Editing an antibody Fv against a bacterial DUF2442 domain-containing protein

The surface that this antibody Fv covered on its target, a bacterial DUF2442 domain-containing protein, had two characters. A helical side offered valine, proline and phenylalanine for nonpolar packing, while the neighbouring strands and loops carried several acidic side chains and a methionine.

Target sequence: MIVPKIKTAVVADQNTLVITFDNGEVKQYNISRLLTNEVFSPLKNQAFFKNVKVEPGGYAVYWNDMIDISEYELWKNGISDNSLNA

Starting Fv: VH: EVQLVQSGAEVKKPGASVKVSCKASGYTDENDTFHWVRQAPGQGLEWIGGILPIADFTYYRRKFQGRVTMTADTSTSTVYMELSSLRSEDTAVYYCARSDYGDEEIINALVYWGQGTLVTVSS VL: DVQVTQSPSSLSASVGDRVTITCRSSQSLLYSNGRNRLSWYLHKPGKAPQLLIYDASTRASGVPDRFSGSGSGTDFTLTISSLQPEDFATYYCLQSVSTPRTFGQGTKVEIK

Predicted structure:
Amino acid sequence: MIVPKIKTAVVADQNTLVITFDNGEVKQYNISRLLTNEVFSPLKNQAFFKNVKVEPGGYAVYWNDMIDISEYELWKNGISDNSLNA
Amino acid sequence: EVQLVQSGAEVKKPGASVKVSCKASGYTDENDTFHWVRQAPGQGLEWIGGILPIADFTYYRRKFQGRVTMTADTSTSTVYMELSSLRSEDTAVYYCARSDYGDEEIINALVYWGQGTLVTVSS
Amino acid sequence: DVQVTQSPSSLSASVGDRVTITCRSSQSLLYSNGRNRLSWYLHKPGKAPQLLIYDASTRASGVPDRFSGSGSGTDFTLTISSLQPEDFATYYCLQSVSTPRTFGQGTKVEIK
């Protein structure tokens, strides 16, 4: 399965990323399930969560060397919102 | 460039505690983790844990859980690692280290290292 | 925890020799973007470790091109194509795919 690359990433609310892919698709990704993993628990800090960046080439979003989420994860488990795609 | 400068060597008795400091200067990314790594005589490098000052969050290797405390003073760009209940096996050089996770290139590796702090625990 | 094991534990070599060190991981270090979370370090007594290779095969800034890294998934190799006097040191691999970070046990490269 071909997975598109990440173009942009922004925080929509305290647990939600909005991801635009290079194929034009927009998906929301809820981080709540990741927050039970100790590695991801720093994302509960809103100032830190808002600092999300896109890796050059669009292969991941990251916050630092400990915390990132791949384009594969964002694509496969992200949810298309009809209002965002309309 | 990032520079990491650590506190000086320490000599301690078994059962005591030691607190090592690591001061960062130059360009720093507030989102980065300060890692702590040690090397005991005749042994390899061993990751101890890390601290993420912006989120006030620490990662401890299970082996050190309960004996290690990491703290940060963001006003001085300094992090601390305290190891308690010292044993002779804790004799080691302790390093702080950071990655280089910037806008231009992502280096997910320990790029910047402090000079090391020798902690000697002798009976 | 992800375990990484280096081979050999030590070796003796002469200046000009080709040296090969391997690192084997108990789990795949491959990230979904095709990059491997594996780095190599050089360590000399009395000095801080120095990053040589990251992402399994990318040389760090200022590292001579005689150092190269290869491999993917669980099996990785550091190669020194022509050993120089300053290369006698202990070498470590480090996995950074998961927490805790774990180093290999080290490979000491000694002068023959």
């Amino acid at each position: 399965m071909i997975v598109p690359k990440i173009k942009t990433a922004v925080v929509a609310d305290q647990n939600t990323l909005v991801i635009t892919f290079d194929n034009g698709e927009v998906k929301q990704y809820n981080i709540s399930r990741l927050l039970t993993n100790e590695v991801f628990s720093p994302l509960k800090n809103q100032a830190f969560f808002k600092n999300v960046k896109v890796e050059p080439g669009g292969y991941a979003v990251y916050w630092n060397d400990m915390i990132d989420i791949s384009e594969y994860e964002l694509w496969k488990n992200g949810i298309s919102d009809n209002s965002l795609n309309a | 460039e990032v520079q990491l400068v650590q506190s000086g060597a320490e000599v301690k008795k078994p059962g005591a505690s030691v607190k090592v400091s690591c001061k960062a200067s130059g360009y720093t990314d507030e989102n980065d983790t300060f890692h702590w790594v040690r090397q005991a005589p005749g042994q390899g490098l061993e990751w101890i844990g890390g601290i993420l000052p912006i989120a006030d969050f620490t990662y401890y290797r299970r082996k050190f859980q309960g004996r290690v405390t990491m703290t940060a003073d963001t006003s001085t760009s300094t992090v601390y690692m305290e190891l308690s209940s010292l044993r002779s096996e804790d004799t080691a050089v302790y390093y702080c280290a950071r990655s280089d996770y910037g806008d231009e290139e992502i280096i997910n590796a320990l790029v910047y290292w402090g000079q090391g702090t020798l902690v000697t625990v002798s009976s | 925890d992800v375990q990484v094991t280096q081979s050999p534990s030590s070796l003796s070599a002469s200046v000009g020799d080709r040296v090969t060190i391997t690192c084997r991981s108990s789990q795949s270090l491959l990230y979904s973007n095709g990059r491997n979370r594996l780095s190599w370090y050089l360590h000399k007594p009395g000095k801080a470790p120095q990053l040589l290779i990251y992402d399994a095969s990318t040389r760090a800034s200022g590292v001579p091109d005689r150092f190269s890294g290869s491999g993917s998934g669980t099996d990785f190799t550091l190669t020194i194509s022509s050993l120089q006097p300053e290369d006698f040191a202990t070498y470590y691999c480090l996995q950074s795919v998961s927490t805790p970070r774990t180093f290999g046990q080290g490979t000491k490269v000694e002068i023959k």

All structures and binding outcomes here were computed, and none was measured. Binder residues are marked HC (heavy chain) or LC (light chain), and unmarked residues are the target's. Numbering is sequential along each chain.

Trial 1. The edits were arginine in place of HC His35, methionine in place of HC Ala55 and tryptophan in place of HC Glu104. The histidine had hydrogen-bonded to Asp65 and touched Met66, the alanine had met Pro42 and Asn45, and the glutamate had grazed Pro56. The variant was predicted to bind far less avidly than the starting design, which remained the running best. No reliable complex emerged, so crowding by the larger side chains was only a possible explanation.

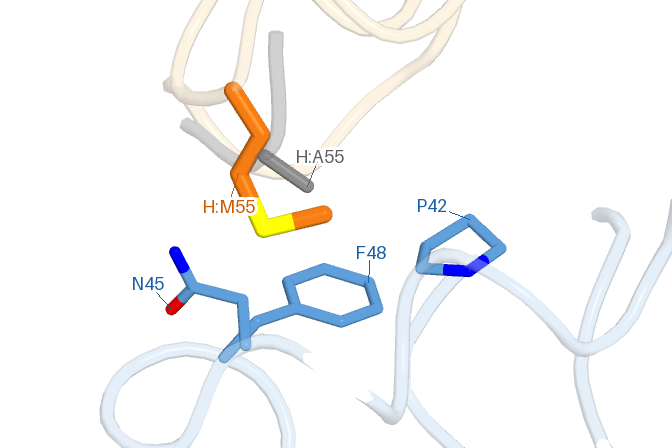
Methionine in place of HC Ala55 is shown near Pro42, Asn45 and Phe48, with the old side chain gray, the new one orange and target residues blue. These views use one predicted model apiece and draw its polar contacts as dashes; the description keeps to bonds found in a majority of the models.

Trial 2. Isoleucine went in place of HC Tyr59, and leucine in place of LC Arg37. The tyrosine had touched Val39 and Met66 and hydrogen-bonded to the Val39 backbone, while the arginine had paired with Asp68. Predicted binding suffered greatly. The binder could not be placed with confidence, leaving the cause unresolved.

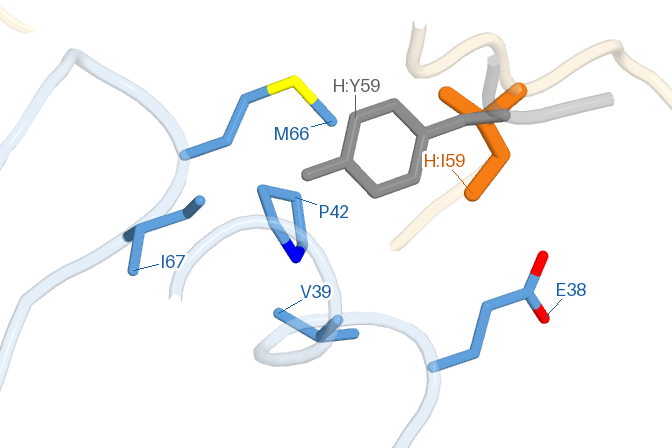
Isoleucine in place of HC Tyr59 is shown near Val39 and Met66.

Trial 3. Leucine went in place of HC Ile106, which had lain against Glu55, Pro56 and Tyr62, and arginine in place of HC Asn108, which had hydrogen-bonded to the Asp65 backbone. The modelled bond with the target was stronger, and this became the running best. The leucine met Tyr62, Asn64 and Asp65, and the arginine formed salt bridges with Glu55 and Asp68. A positive charge among these acids probably helped, though neither edit was tested alone.

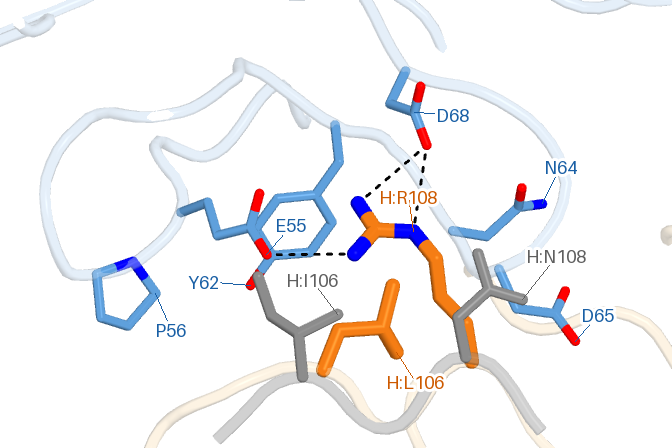
Leucine in place of HC Ile106 and arginine in place of HC Asn108 are shown near Glu55, Tyr62, Asp65 and Asp68.

Trial 4. Valine went in place of HC Thr33, which had only brushed Asn64, Asp65 and Met66, and isoleucine in place of HC Tyr101, which had hydrogen-bonded to Lys53 and Tyr62. With these edits, the binder was expected to bind better, and both were kept. The valine settled against Met66 and the isoleucine against Asn64. Valine has a methyl where threonine has a hydroxyl, which may have suited the nonpolar methionine.

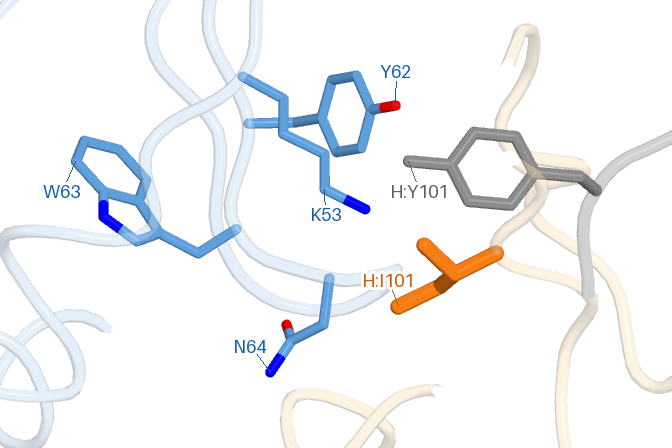
Isoleucine in place of HC Tyr101 is shown near Lys53, Tyr62 and Asn64.

Trial 5. The edits were glutamate in place of HC Asp32, which had sat near the like-charged Asp65, and glycine in place of HC Ala55, which had touched Pro42 and Asn45. When they were introduced, computed binding was essentially unchanged, and the running best stood. The glutamate made no lasting contact, and the glycine scarcely reached Asn45. Reduced repulsion and new contacts nearby may have offset the lost packing.

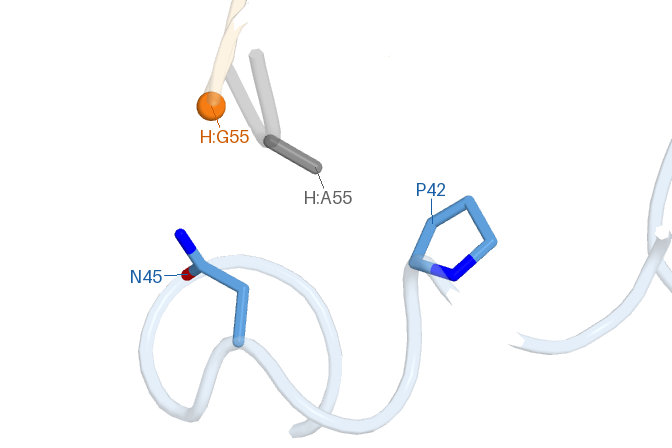
Glycine in place of HC Ala55 is shown near Pro42 and Asn45.

Trial 6. Threonine went in place of HC Glu104, at the fringe of Pro56, and phenylalanine in place of LC Tyr31, which had hydrogen-bonded to Asp68 and touched Ser70. Engineered into the running best, the pair preserved predicted binding but was not kept. The threonine stayed peripheral, the ring lay against Ala60 and Ser70, and LC Ser32 gained a hydrogen bond to Glu71. The tyrosine hydroxyl thus seemed dispensable.

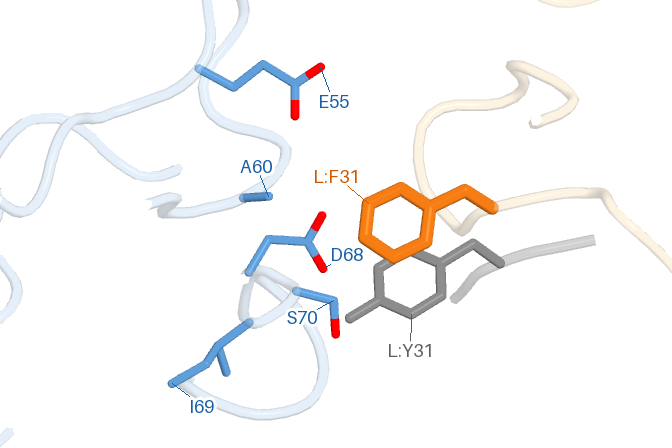
Phenylalanine in place of LC Tyr31 is shown near Ala60, Asp68 and Ser70.

Trial 7. Leucine went in place of HC His35, the partner of Asp65 and Met66, and asparagine in place of HC Ser99, which had touched Asp65. The variant was predicted to bind far less avidly than the running best. The asparagine still met Asp65, but the leucine held neither partner. Leucine cannot donate a side-chain hydrogen bond, so the aspartate may have been left poorly satisfied.

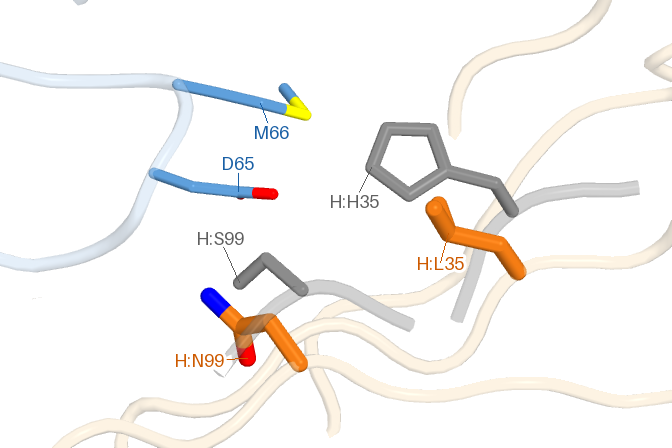
Leucine in place of HC His35 and asparagine in place of HC Ser99 are shown near Asp65 and Met66.

Trial 8. Lysine went in place of both HC Tyr59, which had engaged the Val39 backbone and Met66, and HC Arg108, which had bridged Glu55 and Asp68. Modelled binding suffered. HC Lys59 traded the tyrosine's contacts for a salt bridge with Glu38, while HC Lys108 kept both bridges. Charge pairing apparently could not replace the ring's packing, arginine's broader hydrogen bonding, or both.

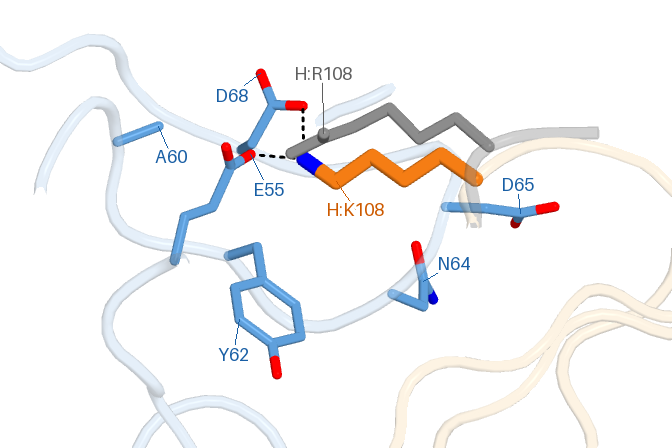
Lysine in place of HC Arg108 is shown near Glu55, Asp65 and Asp68.

Trial 9. The edits were leucine in place of HC Glu30, which had grazed Asn51, and asparagine in place of HC Leu52, which had rested on Pro42 and Phe48. The computed bond with the target was weaker than in the running best. The new leucine found no steady partner, the asparagine only skimmed Phe48 and Asn64, and HC Asn31 lost its hydrogen bonds. A polar amide was probably a poor cover for this nonpolar patch.

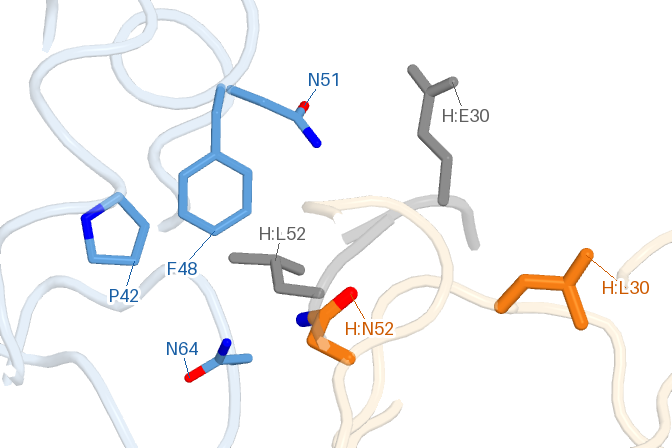
Asparagine in place of HC Leu52 and leucine in place of HC Glu30 are shown near Pro42, Phe48 and Asn51.

Trial 10. Glutamate went in place of HC Asp29, which had paired with Lys53, and asparagine in place of HC Phe57, which had covered Glu38, Ser41 and Pro42. With these edits, the binder was expected to bind worse. The salt bridge survived, and the asparagine touched Pro42 and hydrogen-bonded to Ser41. That bond may have been worth less than the ring's broad contact with the helix.

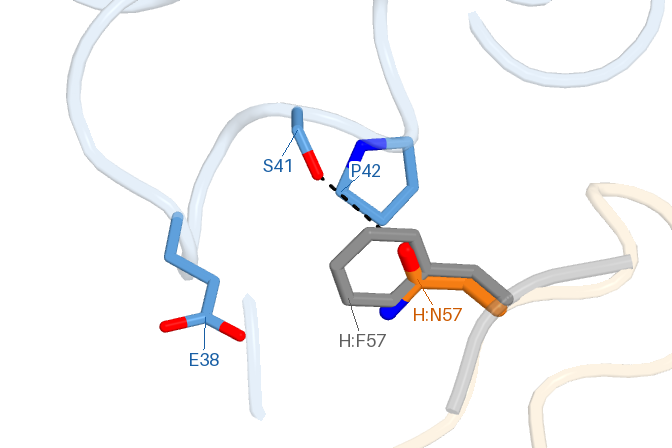
Asparagine in place of HC Phe57 is shown near Glu38, Ser41 and Pro42.

Trial 11. Valine went in place of HC Ala55, serine in place of HC Glu104 and threonine in place of LC Asn33. The alanine had touched Pro42 and Asn45, the glutamate had grazed Pro56, and the asparagine had met the target's Tyr59. When these were introduced, predicted binding improved, giving a new running best. The valine additionally reached Phe48, the threonine hydrogen-bonded to Glu71, and the serine made no steady contact. Fuller nonpolar packing, the new bond and removal of a negative charge could each have contributed.

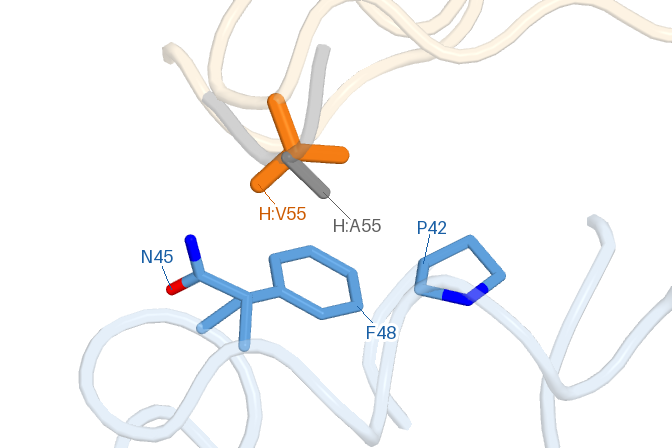
Valine in place of HC Ala55 is shown near Pro42, Asn45 and Phe48.

Trial 12. Tryptophan went in place of HC Asp103, which had paired with Lys53, and isoleucine in place of LC Arg101, which had bound Asp65 and touched Met66. Built into the running best, the edits preserved modelled binding and were not carried forward. Neither new side chain held the target. The contacts did not explain why losing those salt bridges cost so little.

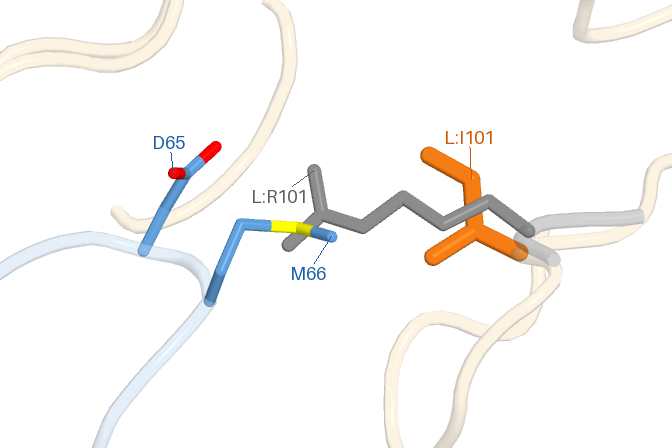
Isoleucine in place of LC Arg101 is shown near Asp65 and Met66.

Trial 13. Lysine went in place of HC Phe57, and phenylalanine in place of both HC Tyr59 and HC Leu106. These had respectively touched Glu38, Ser41 and Pro42; Val39 and Met66; and Glu55, Pro56 and Tyr62. The variant was predicted to bind about as well as the running best, which stood. The lysine paired with Glu38 and still touched Pro42, HC Phe59 kept its packing without the hydrogen bond, and HC Phe106 met Tyr62, Asn64 and Asp65. Retained packing may have explained the tolerance.

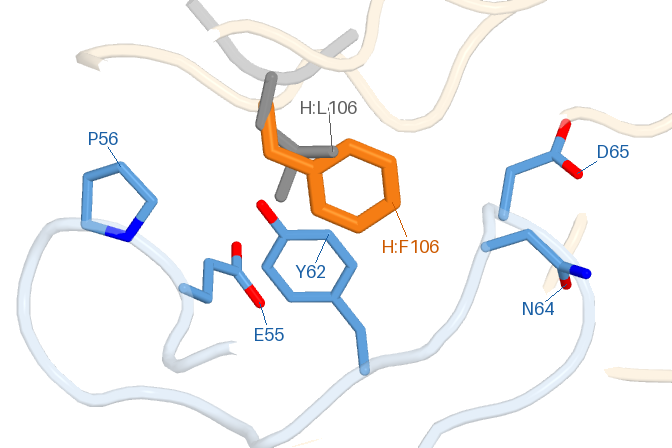
Phenylalanine in place of HC Leu106 is shown near Tyr62, Asn64 and Asp65.

Trial 14. Threonine went in place of HC Val33, leucine in place of HC Arg108 and asparagine in place of LC Tyr31. The valine had touched Met66, the arginine had bridged Glu55 and Asp68, and the tyrosine had hydrogen-bonded to Glu55. Computed binding suffered severely. The threonine still met Met66, but the leucine touched only Asp65 and the asparagine hardly reached Asp68. Depriving the acids of partners was a likely cause.

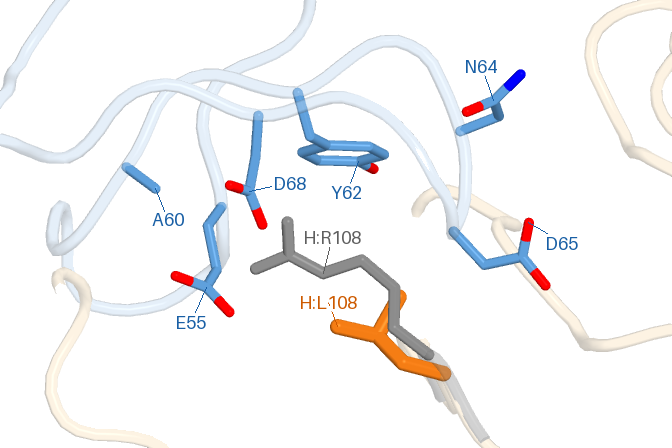
Leucine in place of HC Arg108 is shown near Glu55, Asp65 and Asp68.

Trial 15. Serine went in place of HC Asn31, which had touched Phe48 and bonded through its backbone to Asn64, and leucine in place of HC Phe57, which had covered Glu38, Ser41 and Pro42. The predicted bond with the target was weaker than in the running best. The serine kept only the backbone bond, the leucine reached only Pro42, and HC Val55 lost Phe48. The smaller side chains seemed to cover the helical side too thinly.

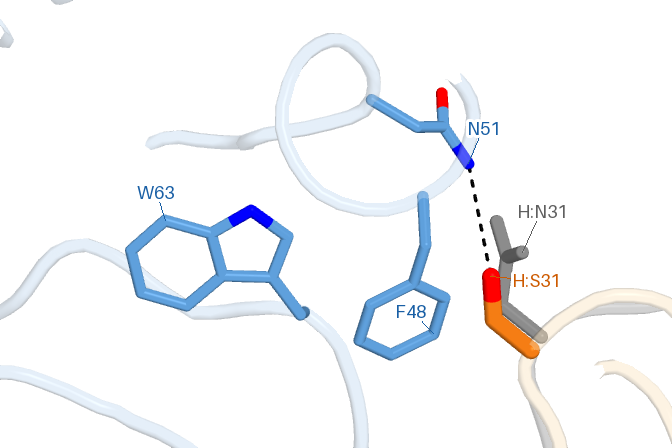
Serine in place of HC Asn31 is shown near Phe48, Asn51 and Trp63.

Trial 16. Threonine went in place of HC Val33, beside Met66, and asparagine in place of both HC Arg108, the partner of Glu55 and Asp68, and LC Thr33, the partner of Glu71. With these starting residues restored, the binder was expected to bind far worse. The threonine still touched Met66, LC Asn33 hydrogen-bonded to Glu55, and HC Asn108 bonded to the Asp65 backbone. The lost salt bridges were again suspect, although this trial shared the threonine edit with trial 14.

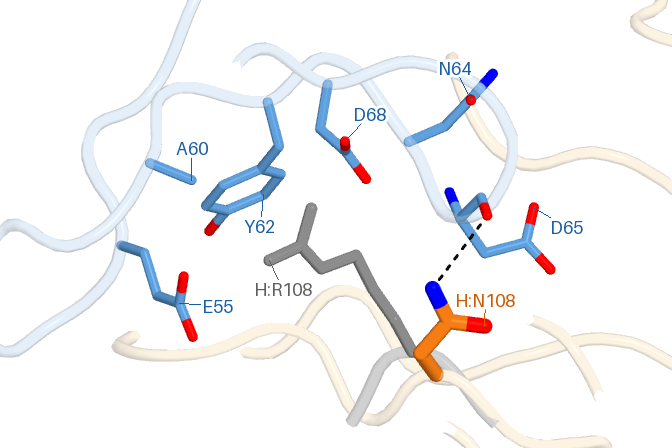
Asparagine in place of HC Arg108 is shown near Glu55, Asp65 and Asp68.

Trial 17. Tyrosine went in place of HC Asp103, which had paired with Lys53, and threonine in place of HC Leu110, which had brushed Asp65. When they were introduced, modelled binding was essentially unchanged, and neither was kept. Neither made a lasting contact, suggesting again that this salt bridge mattered little.

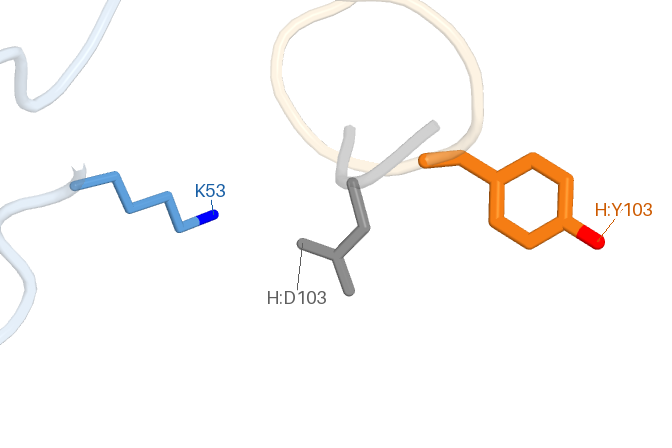
Tyrosine in place of HC Asp103 is shown near Lys53.

The overall best design came from trial 11 and was predicted to bind far better than the start. It carried HC Leu106 and HC Arg108 from trial 3, HC Val33 and HC Ile101 from trial 4, and HC Val55, HC Ser104 and LC Thr33 from trial 11.

Final Fv: VH: EVQLVQSGAEVKKPGASVKVSCKASGYTDENDVFHWVRQAPGQGLEWIGGILPIVDFTYYRRKFQGRVTMTADTSTSTVYMELSSLRSEDTAVYYCARSDIGDSELIRALVYWGQGTLVTVSS VL: DVQVTQSPSSLSASVGDRVTITCRSSQSLLYSTGRNRLSWYLHKPGKAPQLLIYDASTRASGVPDRFSGSGSGTDFTLTISSLQPEDFATYYCLQSVSTPRTFGQGTKVEIK

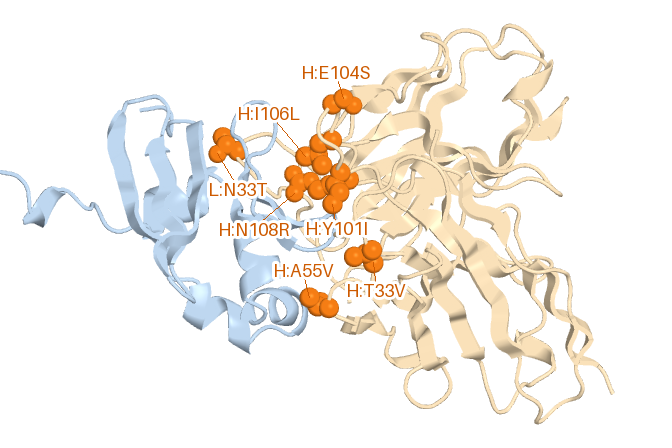
The final complex is shown with the target pale blue, the binder pale orange and side chains that differ from the start as orange spheres.

Because edits always came in groups, preferences at single positions remained inferences. On the acidic side, the predictions favored arginine at HC 108 between Glu55 and Asp68, histidine at HC 35 beside Asp65, and valine at HC 33 against Met66. On the helical side, they favored nonpolar cover of Pro42 and Phe48 by HC Leu52 and HC Val55, an aromatic ring at HC 59, and a side chain at HC 57 able to reach both Glu38 and Pro42. HC 103 and HC 104 appeared more forgiving. The changes to avoid were a neutral residue at HC 108, loss of HC His35, and shorter or small polar side chains over the helical patch.